# Antibody Fv design against Endoribonuclease L-PSP

Target, Endoribonuclease L-PSP from Alphaproteobacteria: MHKITMPEGVFEPVKGLYSQVITTTSPIRHEIAGSIAYDAEGNMPETLVDQCRAVMRNIDLSLKAVGMTPANVIRIRIYTLDMDAFLREALDIVFGYFGDTRPTSTLLEISRLANPKMLVEIDATAAPFND

Starting Fv, numbered sequentially along each chain: VH: QVQLQQSGPGLVKPSQTLSLTCTVAGGSVSEIGDYWSWIRQPAGKGLEWIGRIFGGSRISYNPSLKSRVTISVDTSKNQFSLRLSSVTAEDTAVYYCARAGGGDESSSDGMGVWGKGTTVTVSS VL: AIRMTQSPSSLSASVGDRVTITCQASQDIMMWLNWYQQKPGKAPKLLIYVADTLHTGVPSRFSGSGFGTDFTFTISSLQPEDIATYYCQQDFSTSVTFGQGTKLEIK

The two are predicted to dock like this:
Amino acid sequence: MHKITMPEGVFEPVKGLYSQVITTTSPIRHEIAGSIAYDAEGNMPETLVDQCRAVMRNIDLSLKAVGMTPANVIRIRIYTLDMDAFLREALDIVFGYFGDTRPTSTLLEISRLANPKMLVEIDATAAPFND
Amino acid sequence: QVQLQQSGPGLVKPSQTLSLTCTVAGGSVSEIGDYWSWIRQPAGKGLEWIGRIFGGSRISYNPSLKSRVTISVDTSKNQFSLRLSSVTAEDTAVYYCARAGGGDESSSDGMGVWGKGTTVTVSS
Amino acid sequence: AIRMTQSPSSLSASVGDRVTITCQASQDIMMWLNWYQQKPGKAPKLLIYVADTLHTGVPSRFSGSGFGTDFTFTISSLQPEDIATYYCQQDFSTSVTFGQGTKLEIK
Repeated sequence: MHKITMPEGVFEPVKGLYSQVITTTSPIRHEIAGSIAYDAEGNMPETLVDQCRAVMRNIDLSLKAVGMTPANVIRIRIYTLDMDAFLREALDIVFGYFGDTRPTSTLLEISRLANPKMLVEIDATAAPFND
Repeated sequence: QVQLQQSGPGLVKPSQTLSLTCTVAGGSVSEIGDYWSWIRQPAGKGLEWIGRIFGGSRISYNPSLKSRVTISVDTSKNQFSLRLSSVTAEDTAVYYCARAGGGDESSSDGMGVWGKGTTVTVSS
Repeated sequence: AIRMTQSPSSLSASVGDRVTITCQASQDIMMWLNWYQQKPGKAPKLLIYVADTLHTGVPSRFSGSGFGTDFTFTISSLQPEDIATYYCQQDFSTSVTFGQGTKLEIK
């Protein structure tokens, strides 16, 4: 596992879902572009929850392509059209994908994504384990 | 539509291990986004959270019980279980299992589905 | 662990009254607060989650509000079936905690 530091005096992560600091000594980093809810045939689900599931499936495919697993992810950024809907409906779906892993995380509400039907986009950084 | 069925003995001797099981119907214990919790309530007293499993794998415990408690999942039986070791009379309570989350339903961050409870008495 | 303090500990009110119960967290928990109703001999029932959202099937006379450390639960017009103990619960921390409960009785 990557080294996790939870610094004293920093506001604790909501529901324990993410890590405050992750340290890696790996010389390799895999930068995964913002993943959107399209499949390879160009189909996209309508609902926020189903789009989040599709985004996480696409991140999983990207990780596999470079020999990584969810445990290797050190950072995600989440961009959503509707913060209230995301917090109520999708937060636990996205973070549930990682199982025991707690990447660092940034969550932002934005005014739009490239296609107006897109409700969420997530990018990620992964690294091989230290040692 | 998720329902929780509790099982386990209602009488445990001091210093033994309390073991309870909660069987999930109408859903999956390994559903990502769901929390599966154990809570207890001594007679006439408030609710005490024991611990929970998130997404079928991540486990969190009440720090005051952590040294004595194990929560586990059996995906083949669609069950999650509680083991509490070295029990004393202070562990006498009604024990509940509960579900929070809503993968296929409207999201609920609160515990929206509860078992009926198991009365456990620790007595010699 | 985050301590949750409810006020009052017990309360008597008449049918039709507006009832208010408060919950104070020992630290900022944002909106991650839930409210439960428990009748004697029964499991708790979720009424409100994330401070202000009614759980499915909960009557509209129940409401919640608050953010941060101070939260309020309200019954706009008390009904006889609302006799119960009410609990707040924070879900901000990895260590979940409940308030001590507020016992509500009808005069």

Every structure and binding effect described here is computed, not measured.

## CDR-H1 and the aromatic contacts

The first step is VH G33F, at a glycine that grazes target D92, I93 and G96. The variant ranks far worse than the start, which remains the incumbent. It cannot be placed reliably on the target, so it is only an inference that a ring has no room this close to the helix.

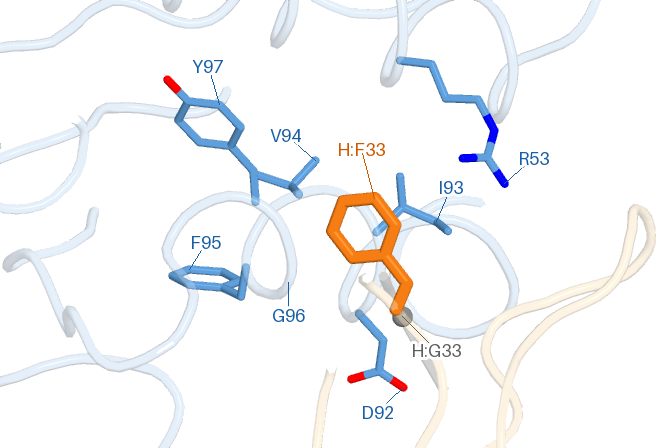
VH G33F, overlaid on the earlier pose, with the old residue in gray, the new one in orange and target residues including D92, I93 and G96 in blue. The close-ups each come from a single predicted structure, whose polar contacts are dashed; a bond that most other predictions lack is treated as absent in the text.

Step two pairs VH F54E with VL W32V. The phenylalanine rests against target L17, D92, F95 and G96, and the tryptophan against target V14, K15, L87 and L91. Predicted binding is far weaker, and both mutations are dropped. The glutamate forms a salt bridge with target R102, while the valine only skims target V14. The charge pair probably cannot repay so much lost nonpolar packing, though each mutation's share is unknown.

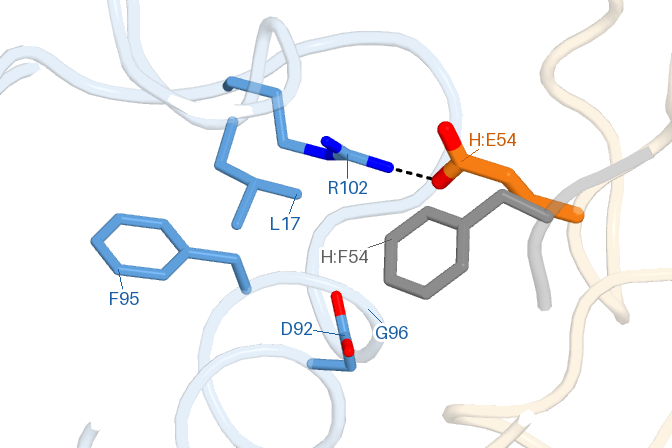
VH F54E beside target L17, D92, F95, G96 and R102.

## Around target D92

Next comes VH D109H, replacing a CDR-H3 aspartate that pairs with target K15 but lies near the similarly charged target D92. The ranking is about the same, so the incumbent stays. Histidine hydrogen-bonds to both residues and to the backbone of target L87 and R88, and leans on R88. These gains may simply offset the lost salt bridge.

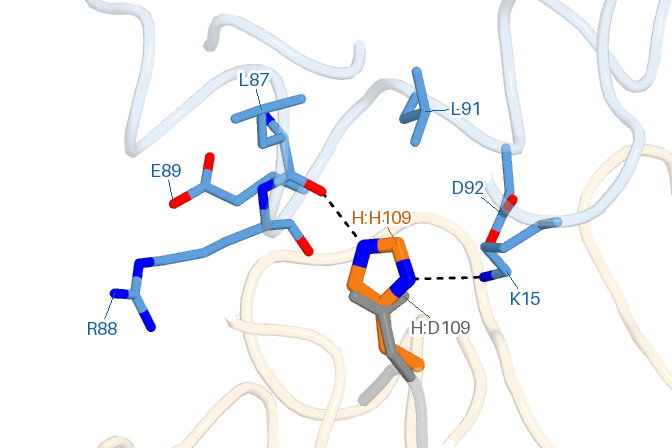
VH D109H among target K15, L87, R88 and D92.

Step four makes VH I32A and VH Y35F in CDR-H1. The isoleucine covers target G96, and the tyrosine lies against target K15 and D92, hydrogen-bonding to the latter. The pair ranks far worse and is discarded. Alanine makes only glancing contact with target D92, G96 and Y97, while phenylalanine keeps the ring's packing but lacks the bonding hydroxyl. Either loss, or both, could be responsible.

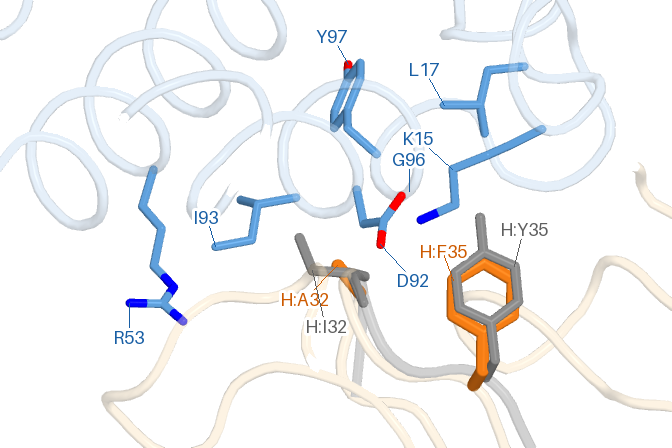
VH I32A and VH Y35F with target K15, D92, G96 and Y97.

## The rim near target D100, F11 and R88

Step five combines VH S57N, where serine brushes target G99 and D100, with VL D28L, where aspartate sits against target F11. Predicted binding is essentially unchanged, and neither is kept. Both new residues repeat the old contacts, which suggests tolerant positions. Elsewhere, VL Y49 and VL T53 settle against target R88, and VL W32 loses its packing with target K15.

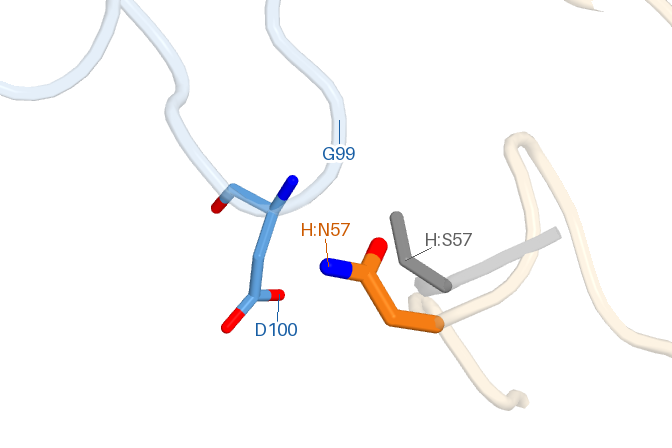
VH S57N next to target G99 and D100.

VH S107K alters a CDR-H3 serine in faint contact with target R88. It ranks about level with the incumbent and is not adopted. The lysine finds no lasting partner on the target, so its charge probably stays in solvent.

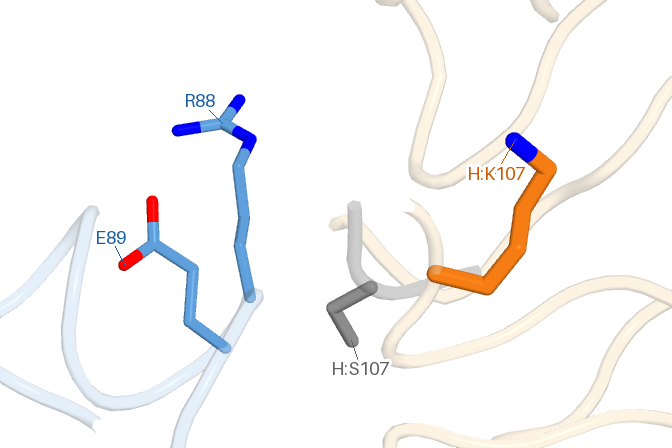
VH S107K with target R88 and E89.

## CDR-H2 and the target loops at G16 and G99

Step seven introduces VH R58Y and VL W32F. The arginine hydrogen-bonds to the backbone of target G16, G99 and T101, but presses against target R102, another positive residue. The tryptophan covers target V14, K15, L87 and L91. This design ranks better and becomes the incumbent.

Tyrosine retains the G16 bond and spreads across target G16, G99, D100 and R102, while phenylalanine keeps the tryptophan's partners except L87. VL V50 gains a backbone hydrogen bond to target R88, and VL T94 now meets target G16. Replacing charge repulsion with ring packing is a plausible cause, although the two mutations are not separated.

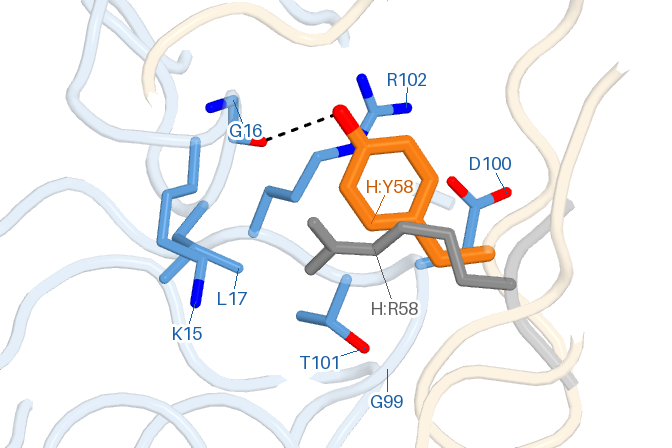
VH R58Y amid target G16, G99, D100, T101 and R102.

From there, step eight tries VH Y58V and VH D109Y. It replaces the tyrosine spanning those target loops and an aspartate whose notable contact is now the like charge of target D92. Predicted binding is weaker, so the incumbent stands. Valine reaches only target G99 and D100. The new tyrosine bonds to the backbone of target L87 and L91 and lies against target L87, R88 and D92, while VH I32 picks up target I93. Lost coverage at VH 58 may outweigh these gains, or bulk at VH 109 may carry its own cost.

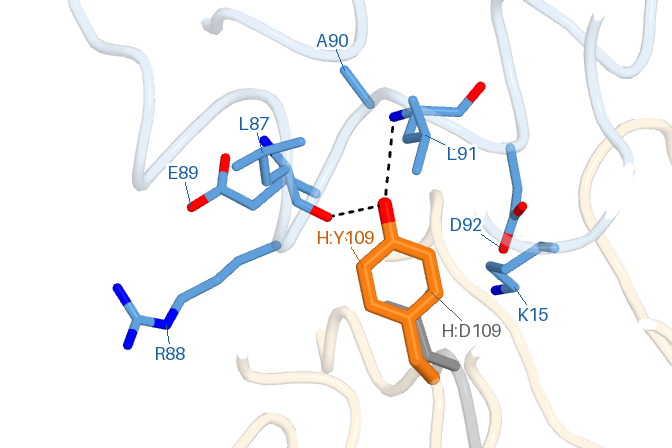
VH D109Y beside target L87, R88, L91 and D92.

## CDR-L3 and target F11 to K15

Step nine joins VH S57G with VL S93L. In the incumbent, the VH serine hydrogen-bonds to the backbone of target D100, and the VL serine scarcely reaches target E12. The result ranks far worse and is set aside. Glycine holds no stable contact, and leucine nestles against target F11 and E12. The Fv also shifts, costing VH Y35 its contacts with target K15 and D92. That disruption probably matters more than the new packing, but either mutation could trigger it.

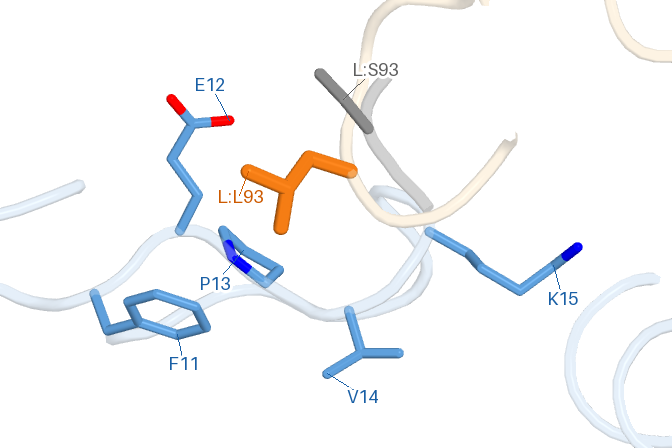
VL S93L with the target stretch from F11 to K15.

VL F92E replaces a ring lying on target F11, E12 and V14, at a residue that bonds backbone to backbone with target K15. Predicted binding hardly moves, and phenylalanine stays. Glutamate loses the packing but preserves the backbone bond. VL M30 gains contact with target V14, and VL T94 trades packing with target G16 for a hydrogen bond to target E12. The neighbors may compensate, or the backbone may matter more here than the ring.

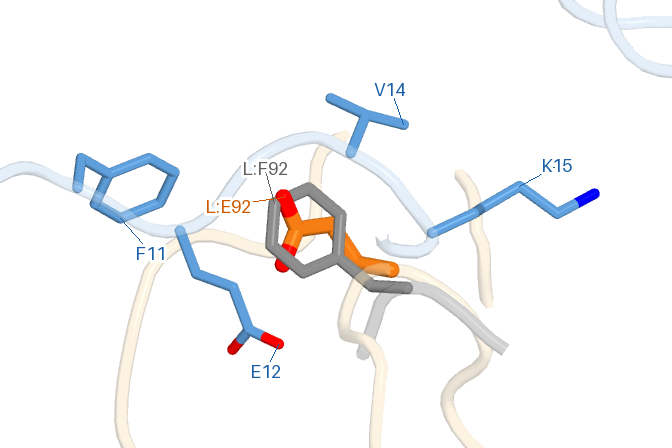
VL F92E near target F11, E12, V14 and K15.

## The VH loops along target I93 to R102

Step eleven is VH G55S, at a CDR-H2 glycine in light contact with target G96. Predicted binding is stronger, making this the new incumbent. Serine fits against G96 and hydrogen-bonds to its backbone. As the sole mutation it earns the credit, probably because a small hydroxyl can satisfy an exposed backbone group near the helix end without crowding it.

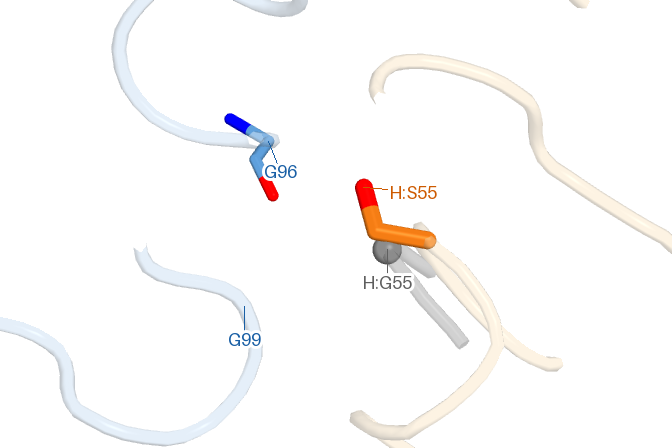
VH G55S beside target G96 and G99.

The following step makes VH G102I and VL S93T. The glycine's backbone hydrogen-bonds to target R53, and the serine bonds to target E12. With the ranking about the same, neither carries forward. Isoleucine rests on target I93 and threonine on target E12, while the salt bridge to target K15 passes from VL D91 to VH D109 and VL F32 reaches target L87. Exchanging hydrogen bonds for packing appears to be an even trade here.

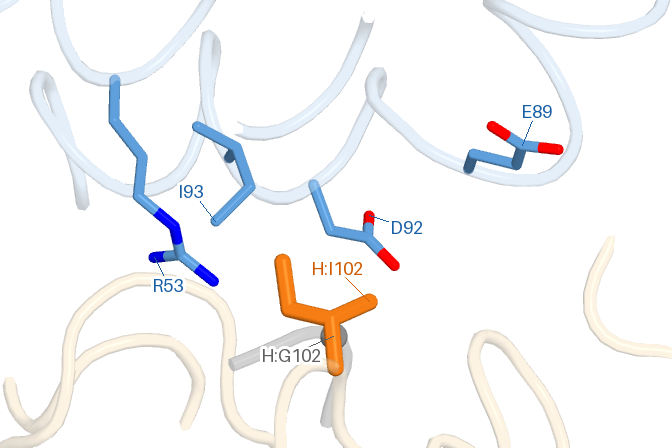
VH G102I with target R53, E89, D92 and I93.

VH Y58E revisits the tyrosine that bonds to target G16 and also covers target G99, D100 and R102. It ranks worse, and tyrosine is retained. Glutamate forms a salt bridge with R102 but gives up the ring's contacts. VH I32 also loses target Y97, and VL V50 its bond to target R88. In keeping with the arginine and valine variants, this position seems to favor a broad, neutral side chain, even over a complementary charge.

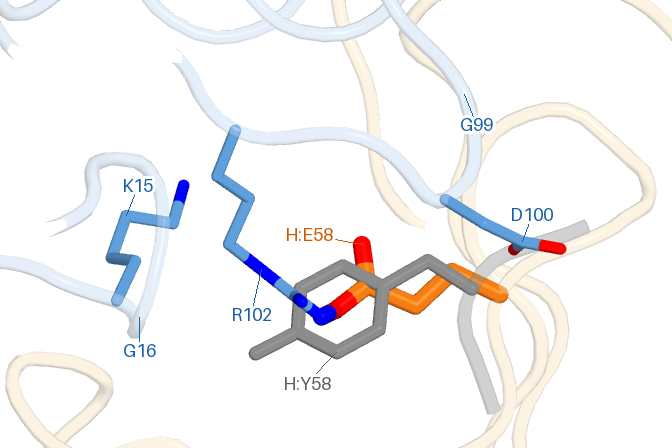
VH Y58E among target G16, G99, D100 and R102.

## Around target K15, G16 and G96

Step fourteen couples VH S55N with VL D91E. The serine touches and bonds to target G96, and the aspartate forms a salt bridge with target K15. Predicted binding is far weaker, leaving the incumbent in place. Asparagine reproduces the serine's contacts, but glutamate only grazes K15. VH I32 and VH F54 lose packing with target Y97 and F95 respectively, and VH Y58 loses its bond to target G16, although VH S57 gains a bond to target D100 and VL F92 meets target E12. One or both longer side chains probably disturb a close fit.

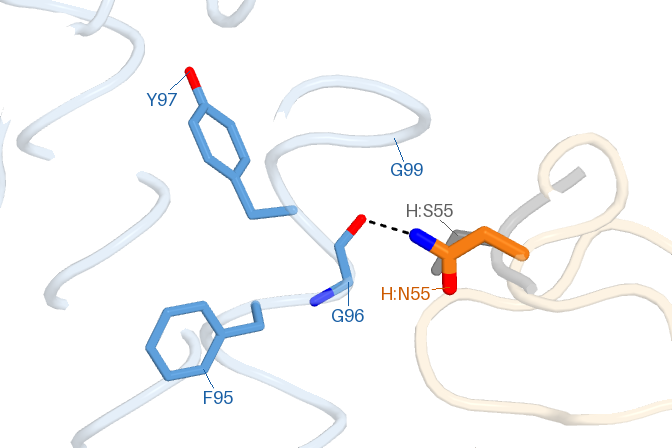
VH S55N near target F95, G96, Y97 and G99.

Step fifteen makes VH D109G and VL T94I. The aspartate by now only brushes target K15 and D92, and the threonine sits against target G16. The pair ranks better and takes over as incumbent. Both new residues keep the same contacts, while VH R52 gains a hydrogen bond to the backbone of target K15. Removing an acid near D92 or adding nonpolar surface over G16 could help, but the contacts do not settle the cause.

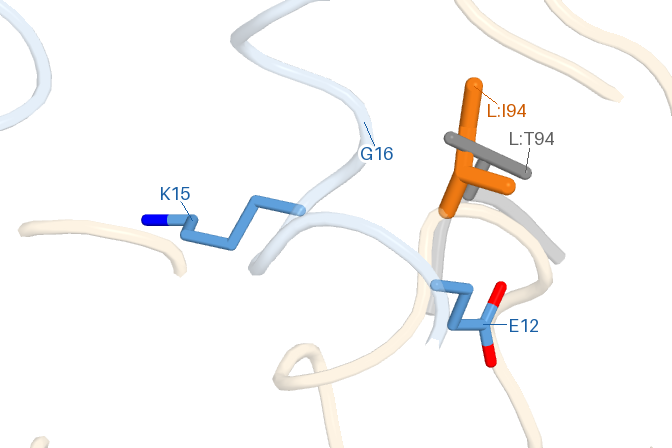
VL T94I with target E12, K15 and G16.

## The whole interface

The best design carries VH G55S, R58Y and D109G with VL W32F and T94I. It ranks far better than the start, and its interface is predicted with confidence.

Final Fv: VH: QVQLQQSGPGLVKPSQTLSLTCTVAGGSVSEIGDYWSWIRQPAGKGLEWIGRIFSGSYISYNPSLKSRVTISVDTSKNQFSLRLSSVTAEDTAVYYCARAGGGDESSSGGMGVWGKGTTVTVSS VL: AIRMTQSPSSLSASVGDRVTITCQASQDIMMFLNWYQQKPGKAPKLLIYVADTLHTGVPSRFSGSGFGTDFTFTISSLQPEDIATYYCQQDFSISVTFGQGTKLEIK

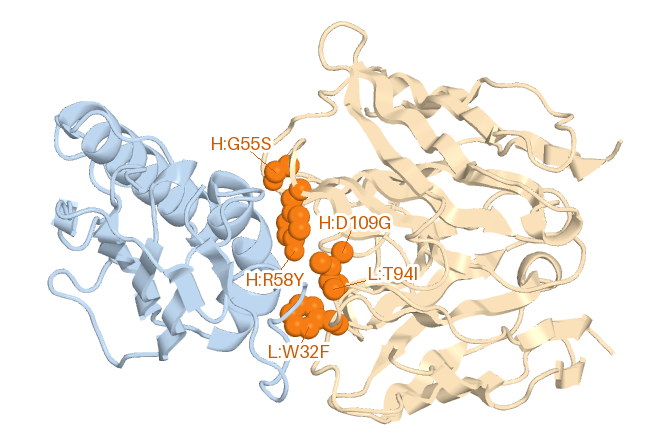
The final complex, with the target in pale blue, the binder in pale orange and side chains that differ from the start as orange spheres.

Along the target helix around D92 and G96, the predictions favor nonpolar bulk at VH I32 and F54, a ring with a hydroxyl at VH Y35, and a small hydrogen-bonding residue at VH S55. They favor VH Y58 across the target's G16 and G99–R102 loops. Around target K15, the preferred arrangement has an aromatic at VL 32, the short acid VL D91 and the backbone bond from VL 92, with VL I94 and VH G109 nearby. Apart from VH S55 and Y58, these side-chain preferences rest on paired mutations.

The predictions argue against bulk at VH 33, against trading the rings at VH 54, VH 58 or VL 32 for acids or small side chains, and against changes that pull VH Y35 off the target. Extra contacts from CDR-H3 bring no clear predicted gain.